The binder covered a mixed polar and aromatic surface on NAD kinase from Sulfolobaceae, where loops and short helices lie beside strands. All structures and binding effects described here were inferred by computation, not observed.

Target sequence: MKLKIFTKNSPDAIEFSKYVKNLAENLGFKITENDPDVVLVIGGDGTLLRAVKDGIPILGVKFGRRSALLDIRPENIKEALELLQKNKYTIEEYPMLEAKSKNINTIAFNEIAILFNNPETVYGSVNIKERKILFEGDGVLIATPQGSWAWSYSATRVLLHKDINGIEITFINPIIPNIKALIIPQTETILVKLEDKGRTQNVRVISDGEIVGNLISKEDEELTITLSKRKAKILRFFNLIEFDGLFT

Starting binder, a 68-residue minibinder: SEFTDEDEDVYDLRSEMHLDALDLVQAAKGMSEEDRDALLDAINNFMVNYTQTGDASELYEIREEFFG

Predicted structure:
């Protein structure tokens, strides 16, 4: 079985990763950077976000921080690797979003955001099939069910359960429309377009909190967002680290 | 730009707030409804401002104000 080790960039995590590498090799794993069967993540949720988007199954070691998604404690890594060799795990799958423009091609685990450049508002439309929703304000969030528990929650106070196969579209501090959010089927294609406000708009596109590009009036003014064919995959070993939530 | 140790820590803190608002609600256990709403508004404003400025100092102010 081939492992890639993906570690938070800190001295303690890097030192622990060397221990994990030696342990895994002694158990018969091959450590590789190319075509791994499993990515072993050592860090926090931010480290997970950088690793999860390739859709390769994640063995998540929670190192030094609270994590909603990483459940293996450092002291349990040997047992986790042994269970991995015995195929004694389940795979938890998470939907992801793809966002594409002329100059953007990105995947998000939690959300895609289109945000204003202060002091200007964004004037745009969200287009779903033949329906057009005009919006003006700070921007719009397009979130997965798990993304409704992150930034979108801070804007809406609304959680979308994992088993509800929806996408949440949230307007950030809107002048229009007079709604906070709507939920649509994951099968829909979402087109976000800059609309004519009498001057050029240049707005940021943000994927999981990272700026990935811009939309610019008359140059690259449309962003297409769809459910990715690629799922995020996290290995679960029935260790008793539960997600703290309304359902537990 | 490349991640330093400090950039990784800020990224992890932001992602923690970004990935699971329930960790923040659990940490806010015992807060009034008004204080929880204020916390969530502060987080939303941080997310908007951080993506514009790259300045993470407001995140540490939020942690100090609401969690001591």
């Amino acid at each position: 079985m081939k492992l890639k080790i993906f570690t938070k960039n800190s001295p303690d995590a890097i030192e622990f990763s060397k221990y994990v590498k030696n342990l895994a090799e002694n158990l018969g794993f091959k450590i590789t950077e190319n075509d791994p069967d499993v990515v072993l993540v050592i860090g926090g949720d931010g480290t997970l976000l950088r690793a999860v988007k390739d859709g390769i199954p994640i063995l998540g070691v929670k190192f030094g921080r609270r994590s909603a998604l990483l459940d293996i404690r450092p002291e349990n890594i040997k047992e986790a690797l042994e269970l991995l060799q015995k195929n004694k795990y389940t795979i938890e799958e998470y939907p992801m979003l793809e966002a594409k423009s002329k100059n953007i091609n990105t995947i998000a685990f939690n959300e895609i955001a289109i945000l204003f450049n202060n002091p200007e508002t964004v004037y745009g439309s969200v287009n779903i099939k033949e329906r057009k929703i005009l919006f003006e304000g700070d921007g719009v969030l397009i979130a997965t069910p798990q993304g409704s528990w992150a930034w979108s929650y801070s804007a809406t106070r609304v959680l979308l359960h994992k088993d509800i196969n929806g996408i949440e579209i949230t307007f950030i501090n809107p002048i229009i429309p007079n709604i906070k959010a709507l939920i649509i089927p994951q099968t829909e294609t979402i087109l976000v377009k800059l609309e004519d406000k009498g001057r050029t708009q240049n707005v940021r596109v943000i994927s999981d909190g990272e700026i990935v590009g811009n939309l610019i009036s008359k140059e690259d003014e449309e962003l297409t967002i769809t459910l990715s064919k690629r799922k995020a995959k996290i290995l679960r070993f029935f260790n008793l680290i539960e997600f703290d939530g309304l359902f537990t | 730009s490349e991640f330093t140790d400090e950039d990784e820590d800020v990224y992890d803190l932001r992602s923690e707030m970004h990935l699971d608002a329930l960790d923040l609600v659990q940490a806010a256990k015992g807060m009034s409804e008004e204080d929880r709403d204020a916390l969530l508004d502060a987080i939303n404003n941080f997310m908007v401002n951080y993506t514009q400025t790259g300045d993470a100092s407001e995140l540490y102010e939020i942690r100090e104000e609401f969690f001591g």

Initially, the binder's first helix reached target Lys8, Arg65 and Trp149, while its second lay along target Phe116, Trp151, Ser154 and Arg157. Each variant carried swaps in the binder and was compared with the baseline, the best design up to that point.

## Variant 1: Ala21Arg and Asp37Ala

In the first helix, Ala21 grazed target Trp149, Ala150 and Tyr153. In the second, Asp37 formed a salt bridge and a backbone hydrogen bond with target Arg157. With both swaps, the design ended up a weaker predicted binder. It could not be placed reliably, perhaps because of the missing charge pair or arginine's bulk.

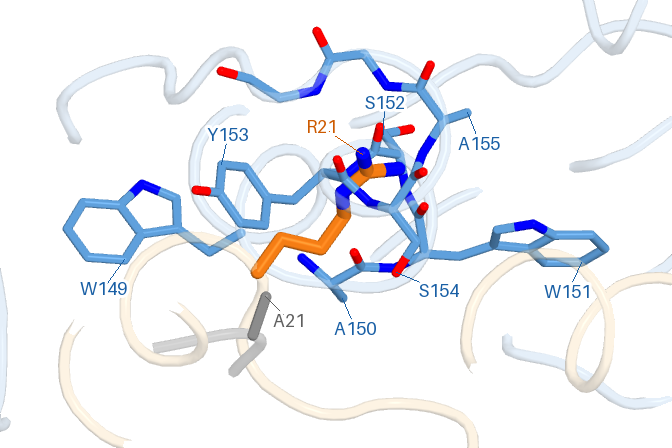
Ala21Arg overlaid on the earlier pose near target Trp149, Ala150 and Tyr153, with the old side chain gray, the new one orange and target residues blue. Each close-up shows one of several predicted models, with close polar atoms joined by dashes; the text follows the consensus of the predictions, so the two can differ.

## Variant 2: Leu19Ile and Val48Leu

Leu19, in the first helix, only brushed target Ala150, and Val48, in the second, rested on target Phe116. In a word, predicted binding was worse. No dependable pose emerged. Both swaps preserved hydrophobicity, which suggested that shape mattered at one site or both.

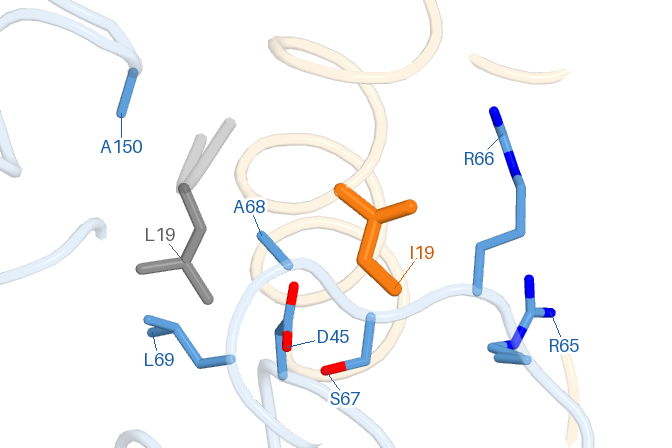
Leu19Ile overlaid on the earlier pose near target Arg66, Ser67, Ala68 and Ala150.

## Variant 3: Met47Ile

This swap changed a second-helix methionine that lay against target Trp151. What followed was a predicted impairment of binding, with an uncertain pose. Isoleucine, shorter and branched near the backbone, probably could not follow the tryptophan ring as flexible methionine did.

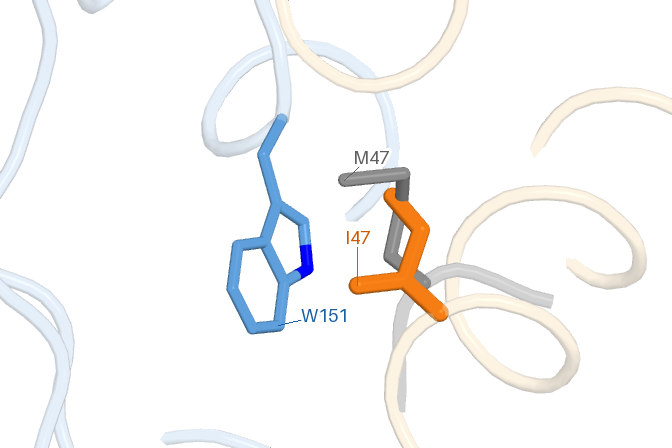
Met47Ile beside target Trp151.

## Variant 4: Leu19Phe

Leu19 had only its marginal contact with target Ala150. With phenylalanine swapped in, the design ended up a far stronger predicted binder and became the baseline.

The ring packed against target Arg66, Ser67, Ala68 and Trp149, apparently filling space that leucine left unused. The pose shifted: binder Phe3 met target Arg50 and binder Asp5 hydrogen-bonded to target Asn9, while binder Gln52 left target Phe116.

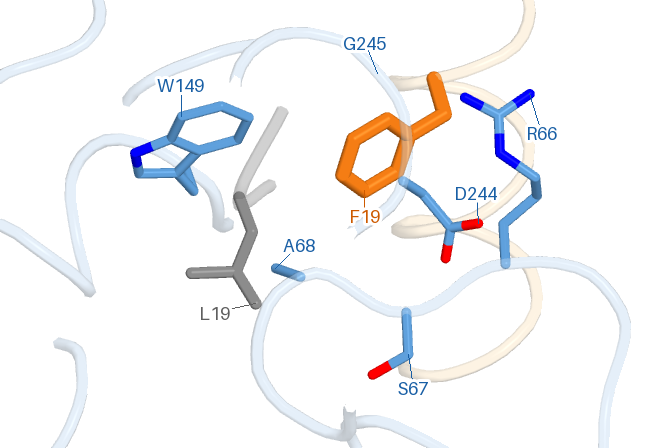
Leu19Phe among target Arg66, Ser67, Ala68 and Trp149, with the old binder overlaid on the new pose.

## Variant 5: Leu22Phe and Gln26Asn

In the first helix, Leu22 packed against target Tyr153, and Gln26 skimmed target Leu246. The predicted result for binding was far worse.

Phe22 reached target Trp149, Tyr153, Leu159 and Leu246, while Asn26 held no lasting contact. However, the binder moved, and its Asp5 and Glu8 lost contacts with target Asn9, Arg50 and Gly46. The larger ring may have gained local packing at the expense of the helix's other end.

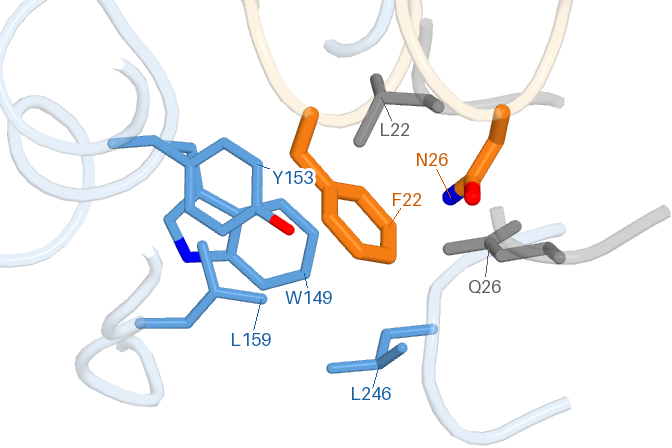
Leu22Phe and Gln26Asn near target Trp149, Tyr153, Leu159 and Leu246, with the old binder overlaid on the new pose.

## Variant 6: Glu16His and Leu22Gln

These swaps changed first-helix residues that lay against target Arg65 and Arg66 (Glu16) and Tyr153 (Leu22). A large predicted impairment followed, and the binder's position was unresolved. Removing an acid beside arginines and putting a polar amide against an aromatic ring were both plausible causes.

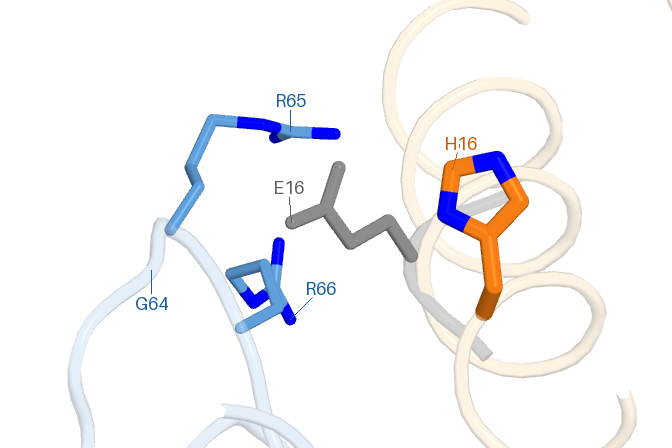
Glu16His overlaid on the earlier pose near target Arg65 and Arg66.

## Variant 7: Asp9Glu, Gln26Asn and Gln52Phe

In the first helix, Asp9 formed a salt bridge with target Lys8, and Gln26 skimmed target Leu246. In the second, Gln52 lay against target Asn118 and Arg204. With all three swaps, the design ended up a much weaker predicted binder. No trustworthy pose was found, and the contacts did not explain why.

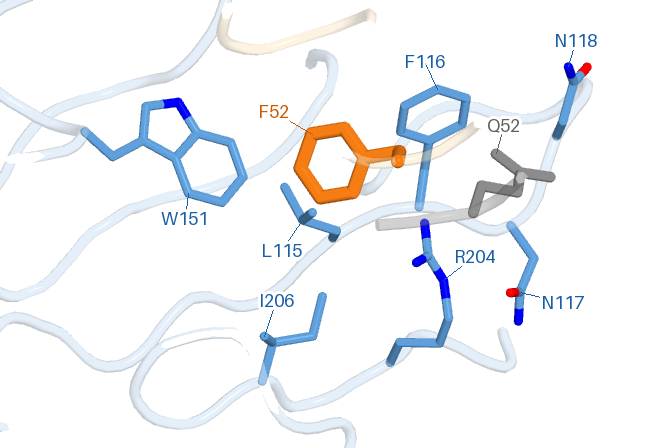
Gln52Phe overlaid on the earlier pose near target Phe116, Asn118 and Arg204.

## Variant 8: Leu40Val and Ile43Lys

In the second helix, Leu40 packed against target Tyr153, Ser154 and Arg157, and Ile43 against Ser154. Predicted binding was, in short, far worse, with no settled placement. Valine may have fallen short of the surface, or lysine may have brought an unpaired charge into a packed region.

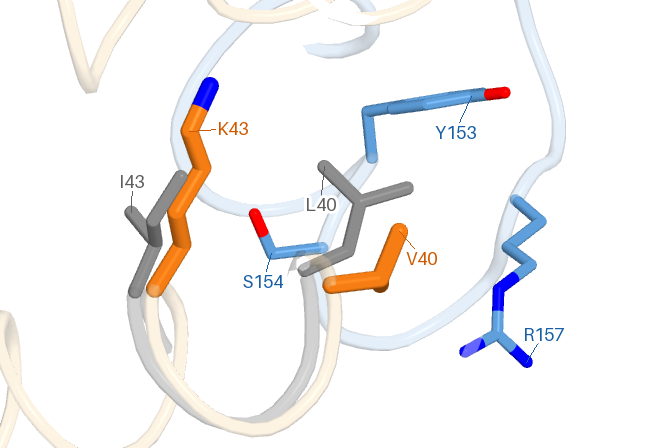
Leu40Val and Ile43Lys beside target Tyr153, Ser154 and Arg157.

## Variant 9: Asn45Glu

The swap changed a second-helix asparagine that hydrogen-bonded to target Asn173. The predicted consequence was a severe loss of binding.

Glu45 found no steady partner, and the pose shifted. Binder Leu22 gained target Leu246, but binder Asp5 and Glu8 lost contacts with target Asn9, Arg50 and Gly46. The longer side chain, unable to donate a hydrogen bond, probably could not replace an amide pairing that helped position the binder.

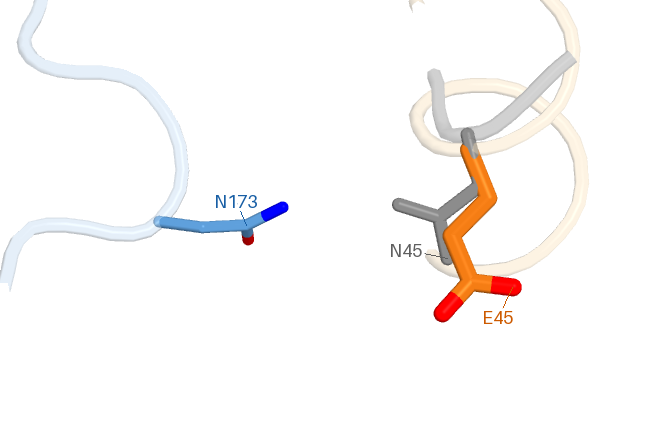
Asn45Glu beside target Asn173.

## Variant 10: Phe3Leu, Leu40Lys and Gln52Met

Phe3, in the opening loop, lay against target Arg50. Leu40 covered target Tyr153, Ser154 and Arg157, and Gln52 touched target Asn118 and Arg204. With these swaps, the design ended up far weaker in predicted binding and lacked a credible pose. Repulsion between Lys40 and target Arg157, or loss of the ring against Arg50, could have contributed.

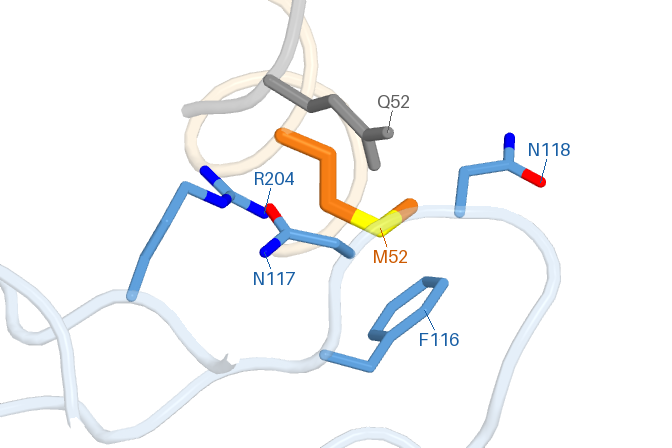
Gln52Met overlaid on the earlier pose near target Phe116, Asn118 and Arg204.

## Variant 11: Asp9Thr

Asp9 supplied a salt bridge from the first helix to target Lys8. The verdict on predicted binding was far worse, and the docking became uncertain. Short, neutral threonine could not preserve the bridge, suggesting that this position needed a negative charge.

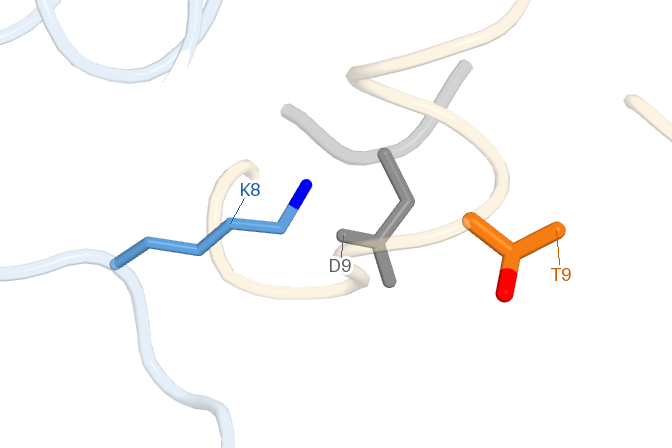
Asp9Thr overlaid on the earlier pose near target Lys8.

## Variant 12: His18Tyr, Leu22Ile and Gln52Phe

In the first helix, His18 packed against target Ala150 and Tyr153 and hydrogen-bonded to Ser154 and the Trp149 backbone. Leu22 touched target Tyr153, and Gln52 touched target Asn118 and Arg204. What followed the three swaps was a predicted enhancement of binding, and this variant became the baseline.

Tyr18 packed against target Ala150, Tyr153 and Ser154 and hydrogen-bonded to the backbones of Ala150 and Ser154. Phe52 spread across target Phe116, Asn117, Asn118 and Arg204. Ile22 only grazed target Tyr153, and binder Tyr11 lost its packing against target Asp208. Broader aromatic coverage may have explained the gain, although no swap was isolated.

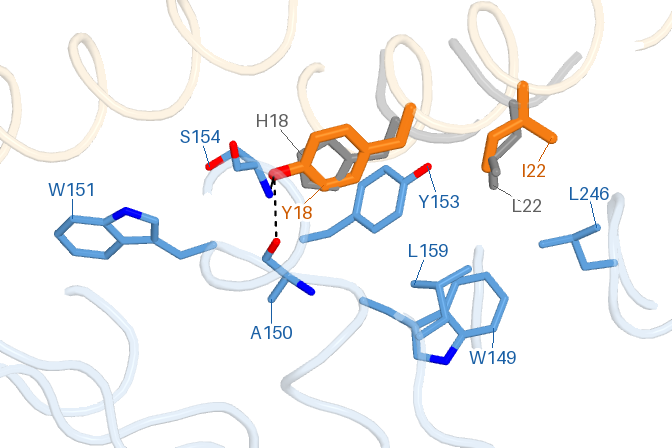
His18Tyr and Leu22Ile near target Trp149, Ala150, Tyr153 and Ser154.

## Variant 13: Phe3Tyr and Asn45Tyr

Phe3 now packed against target Leu49, Arg50 and Asp208, with a backbone hydrogen bond to Arg50, while Asn45 bonded to target Asn173. With tyrosine at both positions, the design ended up a far weaker predicted binder.

It adopted a different pose, in which neither tyrosine kept a stable target contact. Loss of the Asn45 bond was a likely factor, as in variant 9, though the added hydroxyl at position 3 may also have interfered.

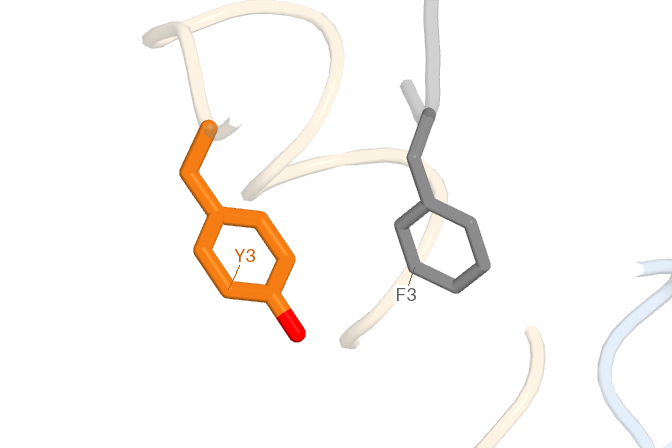
Phe3Tyr, with the old binder overlaid on the new pose and no target residue close enough to draw.

## Variant 14: Asp5Glu, Tyr11Leu and Val48Glu

In the first helix, Asp5 hydrogen-bonded to target Asn9 and paired with Arg50. Tyr11 packed against target Gly46 and Leu49 and bonded to the backbones of Asp208 and Gly209. Val48 rested on target Phe116. Taken together, the swaps made predicted binding far worse, leaving no reliable pose. Leucine lacked tyrosine's hydrogen-bonding hydroxyl, and Glu48 put charge where an aromatic ring had been; either could have been costly.

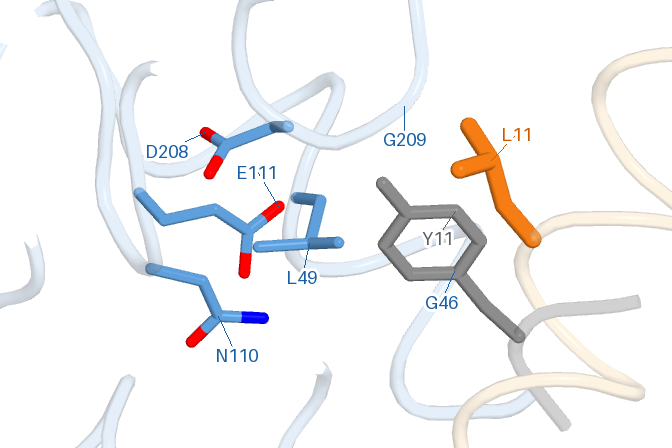
Tyr11Leu near target Gly46, Leu49, Asp208 and Gly209.

## Variant 15: Tyr11Leu, Asp23Asn and Met47Arg

These swaps changed Tyr11, which lay by target Leu49 and Gly209, first-helix Asp23, which formed a salt bridge with target Arg66, and Met47, which packed against target Trp151. A major predicted impairment followed, and the complex could not be modelled with confidence. A hydroxyl, a charge pair and a nonpolar contact were altered at once, so their effects could not be separated.

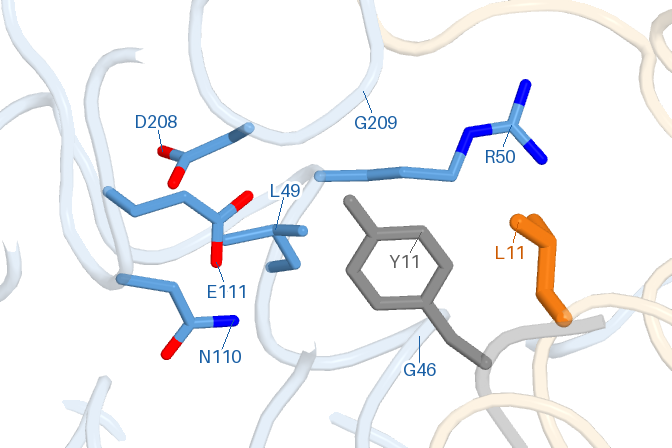
Tyr11Leu overlaid on the earlier pose near target Leu49, Asp208 and Gly209.

## Variant 16: Asp9Glu and Gln26Asn

Asp9 still paired with target Lys8, whereas Gln26 no longer had a persistent target contact. With both swaps, the design ended up a stronger predicted binder and became the baseline.

Glu9 kept the salt bridge and Asn26 stayed free of the target, so the contacts did not explain the gain. Both swaps had accompanied Gln52Phe in variant 7, with the opposite result. The only differences here were Tyr18 and Ile22, indicating that the effect depended on the surrounding sequence.

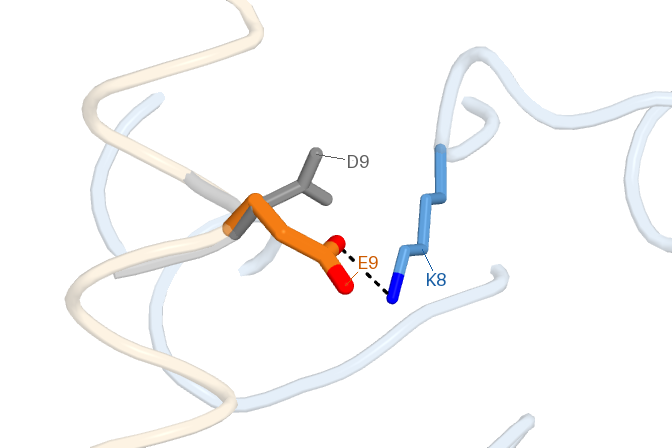
Asp9Glu beside target Lys8.

## Variant 17: Asn44Ser and Met47Trp

In the second helix, Asn44 hydrogen-bonded to target Trp151 and touched Ser154, and Met47 packed against Trp151. Predicted binding was, in sum, far worse.

Ser44 still touched target Ser154 but lost the hydrogen bond, while Trp47 remained against target Trp151. Binder Glu16 lost its packing with target Arg65 and Arg66, and binder Tyr18 lost its bond to the target Ser154 backbone. The shortened side chain or the bulky ring may have disturbed the seating of both helices.

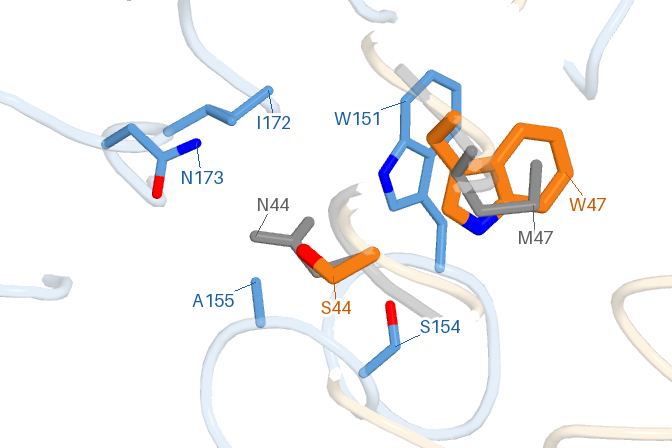
Asn44Ser and Met47Trp near target Trp151 and Ser154.

## What the predictions favored

Variant 16 was the best design overall, with a confidently modelled interface and far better predicted binding than the start. It carried Asp9Glu, His18Tyr, Leu19Phe, Leu22Ile, Gln26Asn and Gln52Phe.

Final sequence: SEFTDEDEEVYDLRSEMYFDAIDLVNAAKGMSEEDRDALLDAINNFMVNYTFTGDASELYEIREEFFG

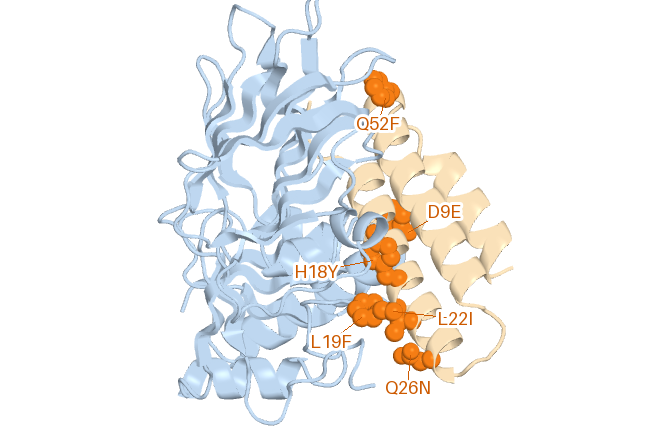
The whole final complex, with the target pale blue, the binder pale orange and side chains that differ from the start as orange spheres.

The predictions most clearly favored phenylalanine at binder position 19, against target Trp149 and the Arg66 to Ala68 loop. Further aromatics, supported less directly, lay against target Arg50 (Phe3), Leu49 (Tyr11), Tyr153 (Tyr18) and Phe116 (Phe52).

The target's basic residues were matched by binder acids: Lys8 by Glu9 and Asp12, Arg50 by Asp5 and Glu8, Arg65 and Arg66 by Glu16, Asp20 and Asp23, and Arg157 by Asp37. Only the charge at position 9 was tested alone.

On the binder's second helix, the predictions favored flexible Met47 against target Trp151 and the small amide of Asn45 bonded to target Asn173. Grouped swaps also pointed to keeping Leu40, Ile43, Asn44 and Val48. The changes to avoid were neutralizing the acids, adding charge at packed sites, and enlarging positions 22 or 47, where variants with bigger rings lost contacts elsewhere along the interface.